# Nanobody variants against a Listeria helix-turn-helix protein

Target sequence: MAQRQGFTIITNRVIDDEQLKGADKLVFMAICRYAHNKTRKCHPSRETLMKKAGVSKKPFQTSLTTLEARGYICIERRTSNGLKLSNEYTVMG

Starting nanobody sequence: QVQLQESGGGLVQAGGSLRLSCAASGSTISNAYAGWYRQAPGKQREFVAISSPELSAYAGSVKGRFTISRDNAKNTVYLQMNSLEPEDTAVYYCNVYLDYQEYWGQGTQVTVSA

Backbone model:
Amino acid sequence: MAQRQGFTIITNRVIDDEQLKGADKLVFMAICRYAHNKTRKCHPSRETLMKKAGVSKKPFQTSLTTLEARGYICIERRTSNGLKLSNEYTVMG
Amino acid sequence: QVQLQESGGGLVQAGGSLRLSCAASGSTISNAYAGWYRQAPGKQREFVAISSPELSAYAGSVKGRFTISRDNAKNTVYLQMNSLEPEDTAVYYCNVYLDYQEYWGQGTQVTVSA
Repeated sequence: MAQRQGFTIITNRVIDDEQLKGADKLVFMAICRYAHNKTRKCHPSRETLMKKAGVSKKPFQTSLTTLEARGYICIERRTSNGLKLSNEYTVMG
Repeated sequence: QVQLQESGGGLVQAGGSLRLSCAASGSTISNAYAGWYRQAPGKQREFVAISSPELSAYAGSVKGRFTISRDNAKNTVYLQMNSLEPEDTAVYYCNVYLDYQEYWGQGTQVTVSA
């Protein structure tokens, strides 16, 4: 069995989208790094994603909005009895 | 190679409905990401809806009015468009992402008259 460890596959779709800024592509890459290979879902903290992508809070939030609006991710905001949990992200391609 | 054939576009009055179809040939798309984009004159192509095998996502402007669905036995993706508005007027494109390859249909015109 060939083991594929230590890499993340990024689709050409996001790479080729010239309307995305560099931060958008970095944030997408960070989300993909944590996405389960089969379900394409993950729930890393905002701080984890910001550190992995190398972006500060304002560009990070802008990039999430852009990626969601352009159909690259789904974001499910989660709470439990008024306590906010980390977002669930689904990679949509 | 995957080839995509859209159908179902046309002229409809505001408040009406249309169902777009995207029939795929060449490979099974049941495990693909499949979606719809649209482009109005003078505007950039914009996301409308996308389906993974498990989930669907929609642009905010169409949520609650449009529904993406699949018929895997027919290798076809649909876009049910209800409560159509003149601002939905555009060429609608089917898009499939399979095996790290992206495929586009030729588009079908949807025109919504006031």

The site on this Listeria protein includes helical residues (N12, R13, A69, R70), strands (R40, K41, C74, E76, T90, V91) and loops (I9, T11, E18, Q19, N37, G71, Y72, M92, G93). Both chains are numbered sequentially, without an antibody numbering scheme, and changes always refer to the binder. Every structure and binding outcome here is computed, with nothing measured. The starting design has no reliable docked position.

## The three binder loops

Variant 1 changes Y to W at position 33 (CDR1), L to I at 55 (CDR2) and Y to K at 97 (CDR3). Checked in silico, it looks like a downgrade from the starting design. It enlarges a ring, moves a side-chain branch and adds positive charge, but neither design docks reliably, so contacts cannot explain the difference.

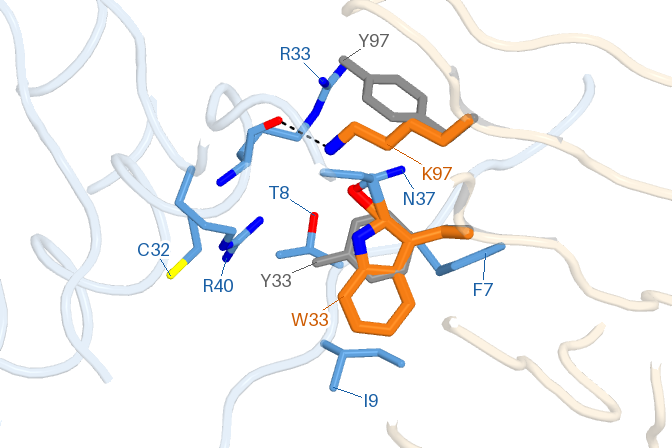
Y to W at 33 and Y to K at 97 near target I9, N37 and R40, with the old binder overlaid on the new pose (old side chains gray, new orange, target blue). Here and below, any dashes link polar atoms that lie close in one sampled model; some don't hold up in repeat predictions, and the text doesn't count them.

Variant 2 changes S to G at position 30 (CDR1), Y to N at 97 and Y to F at 100 (CDR3). Versus the starting design, it is probably the stronger binder, and all three changes are kept. A defined pose appears, with binder F100 against target I9, a natural hydrophobic pairing. Binder N97 grazes target R13, and G30 makes no lasting contact. Their contributions cannot be separated.

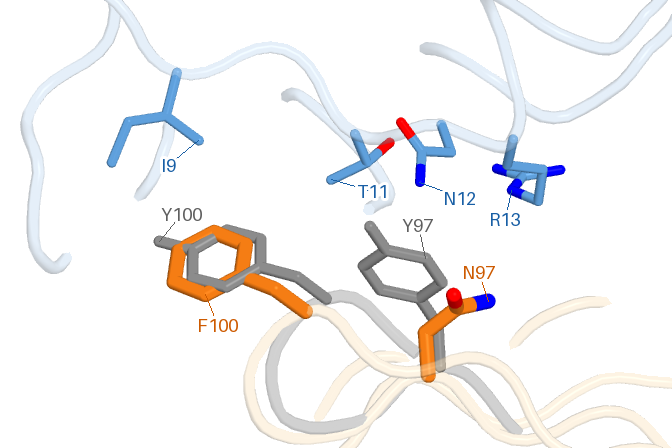
Y to N at 97 and Y to F at 100 near target I9, T11 and R13.

## Around target M92 and I9

Variant 3 changes Y to N at position 33 and I to Y at 50 (CDR2). The predicted bottom line is much poorer binding than the best design so far. Binder Y33 and I50 both lie against target M92, with Y33 also reaching G93, and the variant loses this pose. Removing one ring and adding another may spoil the fit around the methionine.

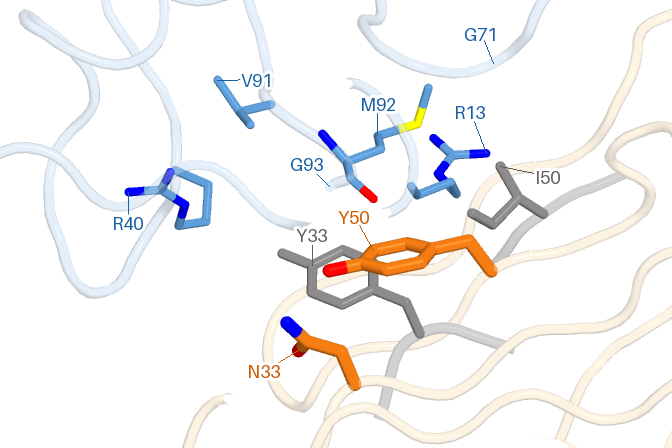
Y to N at 33 and I to Y at 50 near target M92 and G93.

Variant 4 changes S to T at position 52, S to W at 56 (both CDR2) and F to M at 100. In silico, its affinity declines sharply, and docking becomes uncertain. Both binder serines skim target M92, and S56 also skims C74. Added bulk there could be responsible, as could replacing the ring on target I9 with a flexible chain.

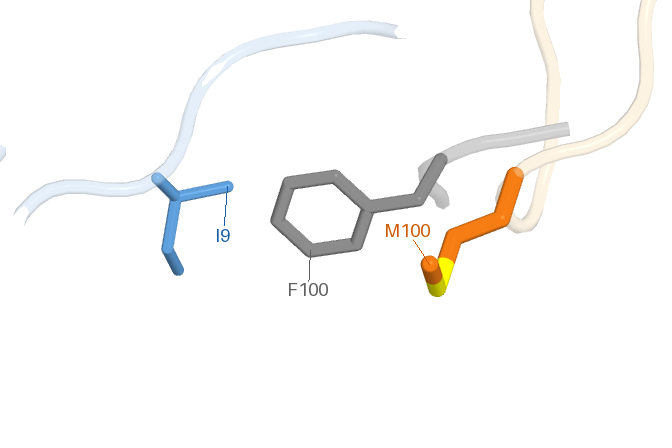
F to M at 100 beside target I9.

Variant 5 changes Y to R at position 33 and F to T at 100. With these in place, the binder is predicted to badly underperform the best design so far. The rings covering target M92, G93 and I9 are gone, as is the pose. Charged arginine and small threonine are plausibly poor substitutes on such nonpolar surfaces.

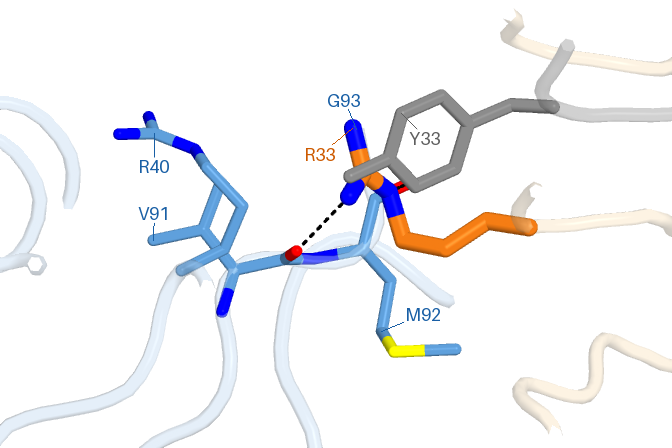
Y to R at 33 near target R40, M92 and G93.

Variant 6 changes Y to F at position 33, I to F at 50 and A to P at 57 (CDR2). Our calculations predict greatly weakened binding, without a settled pose. All three original residues touch target M92, although A57 only brushes it and C74. A ring at 50 may crowd this surface, or proline may distort the backbone.

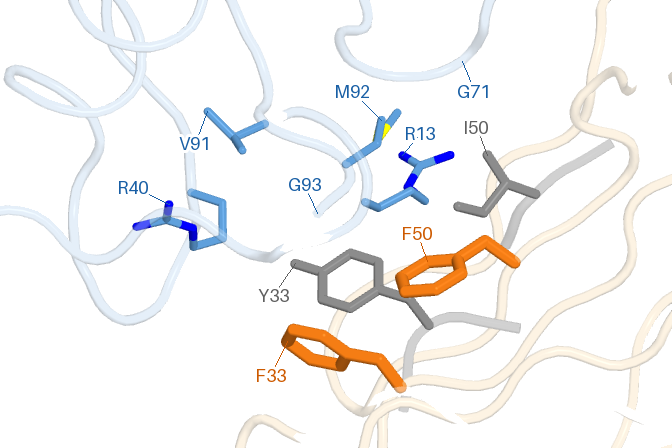
Y to F at 33 and I to F at 50 around target M92.

Variant 7 changes S to D at position 52, L to R at 55 and S to M at 56. Checked in silico, it looks like a downgrade. Binder L55 rests on target T90 and M92, with both serines at the margin, and the variant no longer docks convincingly. Charges beside the methionine may cost more in lost hydration than they return.

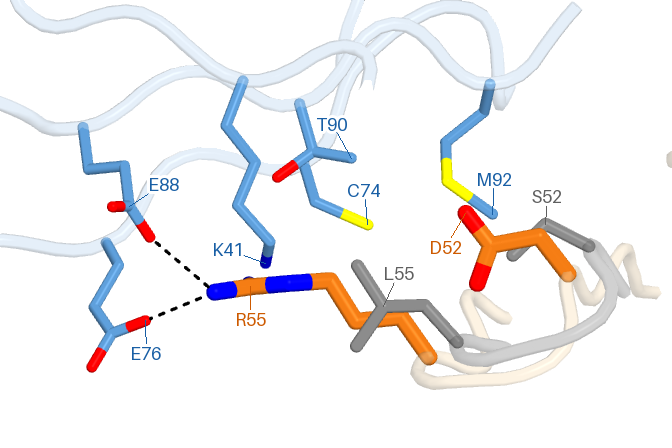
S to D at 52 and L to R at 55 near target K41, T90 and M92.

Variant 8 changes Y to H at position 33 and N to D at 97. Versus the best design so far, it is probably a far weaker binder. Histidine offers target M92 and G93 a smaller, more polar ring. Aspartate might seem suited to target R13, which binder N97 grazes, but no dependable pose remains to show a pairing.

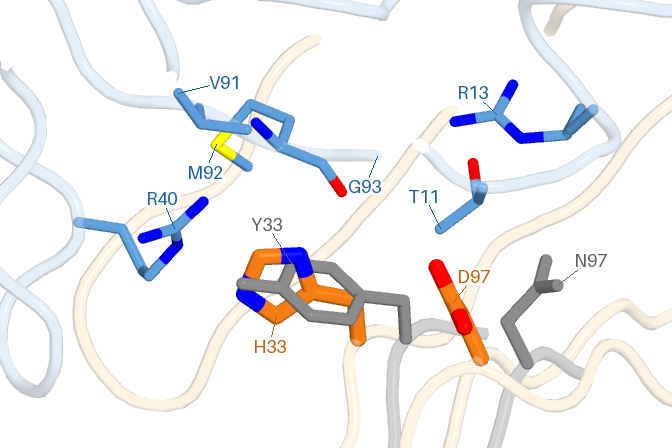
Y to H at 33 and N to D at 97 near target R13, M92 and G93.

Variant 9 changes I to F at position 50, A to Q at 59 (CDR2) and E to N at 102 (CDR3). The computed bottom line is much poorer binding, with no clear pose. It replaces the isoleucine on target M92, lengthens a residue skimming target A69 and removes a negative charge near target R13. Every ring tried at 50 accompanies a large loss, suggesting limited room, though none is tested alone.

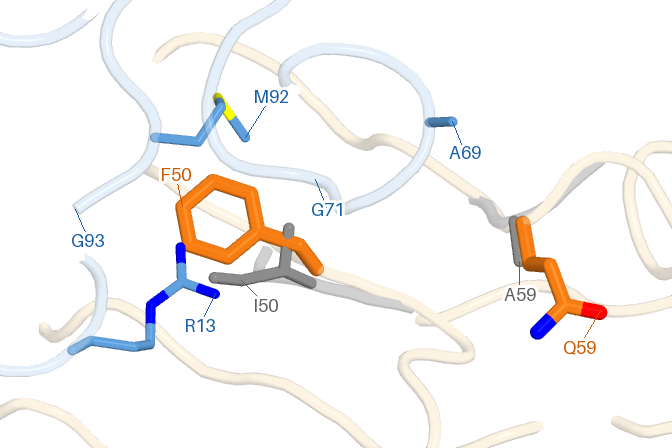
I to F at 50 and A to Q at 59 near target A69 and M92, overlaid on the earlier pose.

## Target R40, K41 and the C-terminus

Variant 10 changes only Y to F at position 33. In silico, its affinity improves over the best design so far, and the change is kept. Without its hydroxyl, the ring retains target M92 and G93 and also meets R40. Binder N97 settles against target G93, F100 reaches target R40, and E102 forms a salt bridge with target R13. A wholly nonpolar ring apparently seats the interface more closely. Variant 6 therefore probably suffers from its other changes.

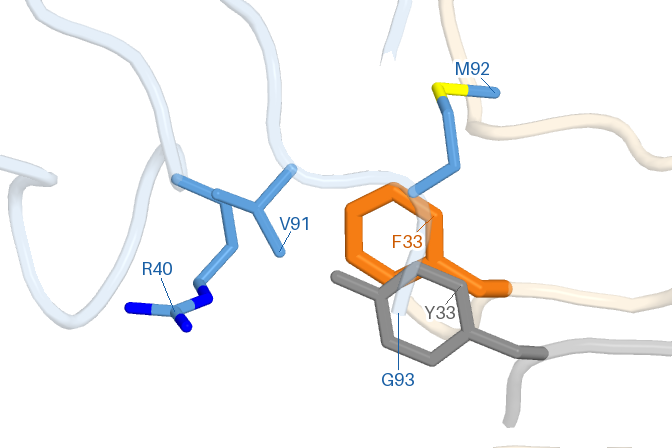
Y to F at 33 among target R40, M92 and G93.

Variant 11 changes A to V at position 59 and N to D at 97. With these in place, the binder is expected to fall far short of the best design so far, and its pose is lost. Valine adds bulk near target A69, while aspartate puts charge where binder N97 meets target G93. As in variant 8, that charge may be hard to bury.

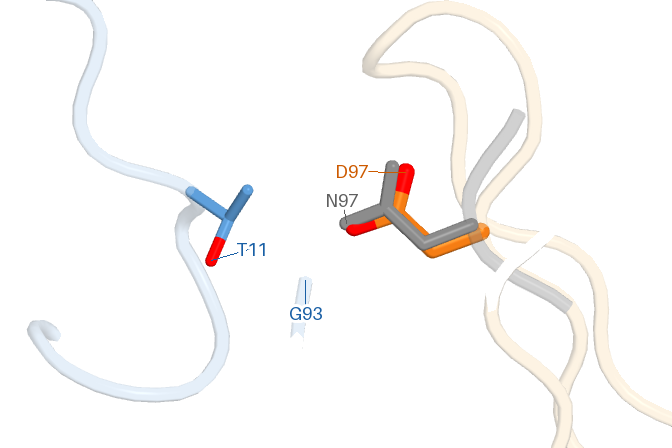
N to D at 97 near target T11 and G93.

Variant 12 changes S to I at position 51 (CDR2), A to P at 59 and F to R at 100. Our calculations predict much weaker binding and no reliable pose. Binder F100 spans target I9 and R40, where arginine could bring like charges together. The other changes disturb light contacts with target M92 and A69 and may share the blame.

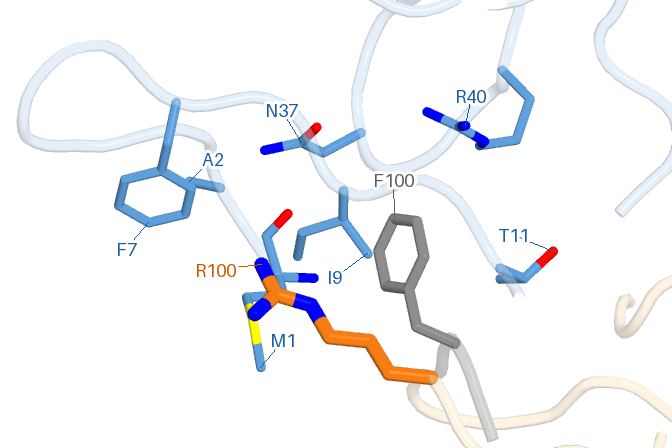
F to R at 100 near target I9 and R40, overlaid on the earlier pose.

Variant 13 changes only S to K at position 56. Checked in silico, it looks like a downgrade. Neither side chain holds a steady contact with the target, so the interface offers no direct explanation.

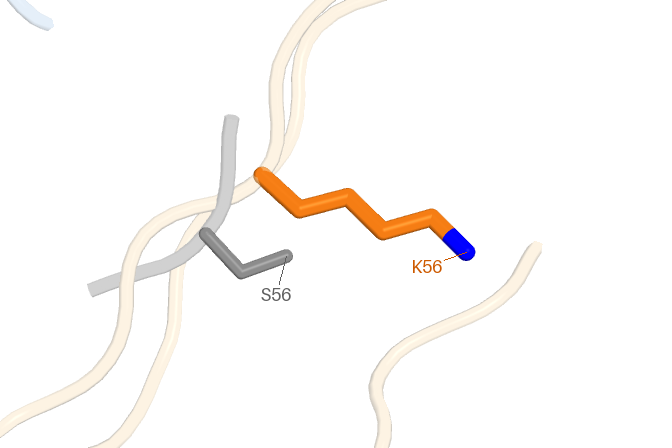
S to K at 56, with no target residue close enough to draw.

Variant 14 changes T to N at position 28 (CDR1) and E to D at 54 (CDR2). Versus the best design so far, it is probably the stronger binder, and both changes are kept. Position 28 has no lasting contact either way. The shorter acid preserves the salt bridge to target K41, and binder S52 now presses against target M92. Aspartate may draw CDR2 closer, but its effect is not isolated.

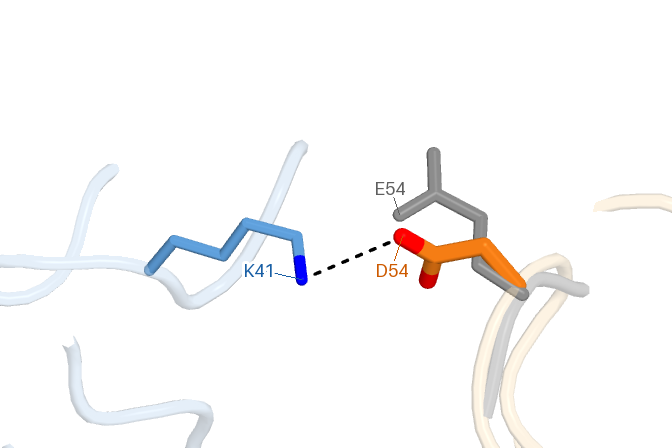
E to D at 54 beside target K41.

Variant 15 changes S to K at position 56 and N to T at 95 (CDR3). The predicted bottom line is improved binding, and both changes are kept. Neither position contacts the target steadily, before or after. Binder E102 trades its salt bridge to target R13 for a hydrogen bond to T11, and binder S52 eases away from target M92. Since K56 alone fares worse in variant 13, T95 may help indirectly, although the background sequence also differs.

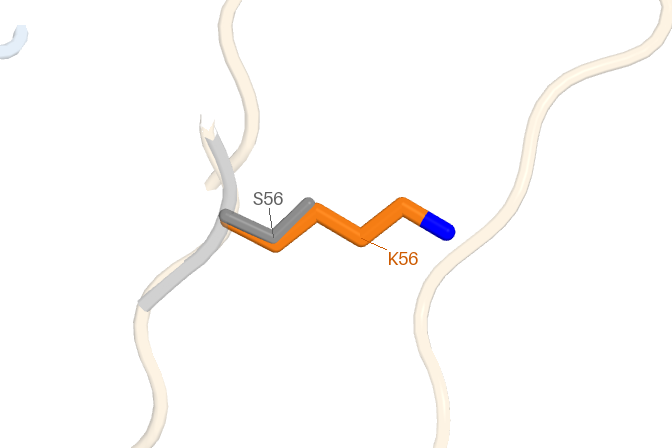
S to K at 56, with no target residue within drawing range.

## CDR3 against target I9, T11 and R13

Variant 16 changes S to T at position 52 and E to Y at 102. In silico, its affinity drops steeply, and the pose is lost. Binder E102 lies against target T11 and R13, hydrogen bonding to T11 and the R13 backbone, an arrangement a bulky neutral ring is unlikely to reproduce. T52, near target M92, also appears in variant 4 and may contribute.

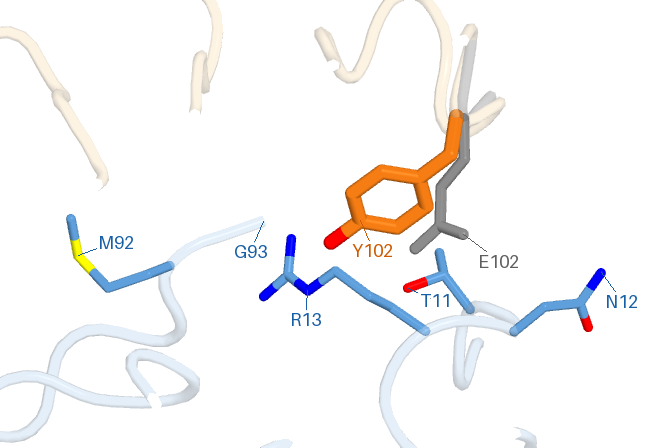
E to Y at 102 near target T11 and R13, overlaid on the earlier pose.

Variant 17 changes only F to L at position 100. With leucine in place, the binder is predicted to underperform the best design so far. Binder F100 covers target I9, T11 and R40, whereas leucine keeps only I9. Binder E102 also loses its hydrogen bond and packing with target T11. The ring's breadth thus seems to matter beyond hydrophobicity alone.

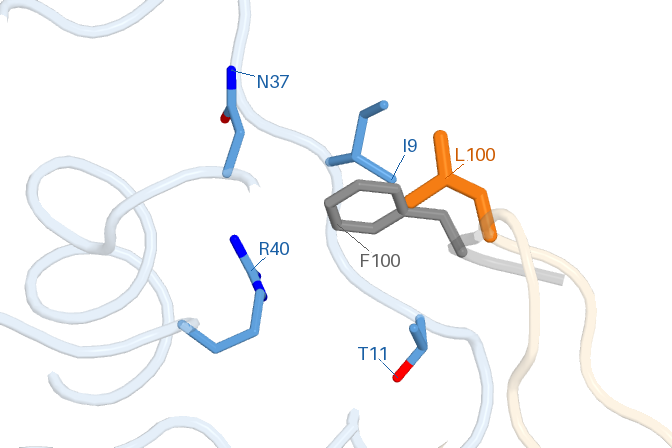
F to L at 100 near target I9, T11 and R40.

## The whole interface

The best design overall is variant 15, which also carries the changes from variants 2, 10 and 14. It has a confidently modelled interface and is predicted to bind far better than the starting design.

Final nanobody sequence: QVQLQESGGGLVQAGGSLRLSCAASGSNIGNAFAGWYRQAPGKQREFVAISSPDLKAYAGSVKGRFTISRDNAKNTVYLQMNSLEPEDTAVYYCTVNLDFQEYWGQGTQVTVSA

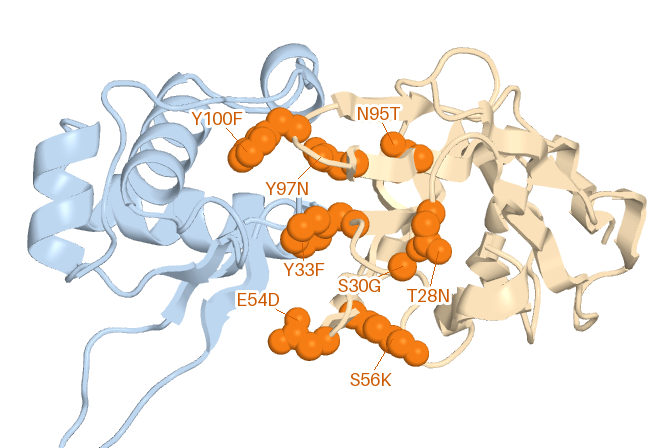
The final complex, with the target pale blue, the binder pale orange and side chains that differ from the start as orange spheres.

The predictions favor nonpolar cover around target M92, supplied by binder F33, I50 and L55, with L55 extending to target C74 and T90. Binder F33 and F100 both meet target R40, and F100 also spans I9 and T11. Phenylalanine at these two positions has the clearest support, from single changes.

They also favor a short acid at binder position 54 for target K41, neutral N97 against target G93, and E102 for hydrogen bonds to target T11 and the R13 backbone. The untested framework completes the interface: binder Y37 and W104 lie on target R13, with Y37 hydrogen bonding to it, Q44 meets target Q19, and F47 covers target R70 and G71.

The predictions disfavor a hydroxyl on the ring at 33 and leucine at 100. On weaker evidence from combined changes, they also discourage polar residues at 33, other non-aromatic residues at 100, rings at 50, charge at 55 or 97, replacing the small residues at 52 and 59, and losing the acid at 102.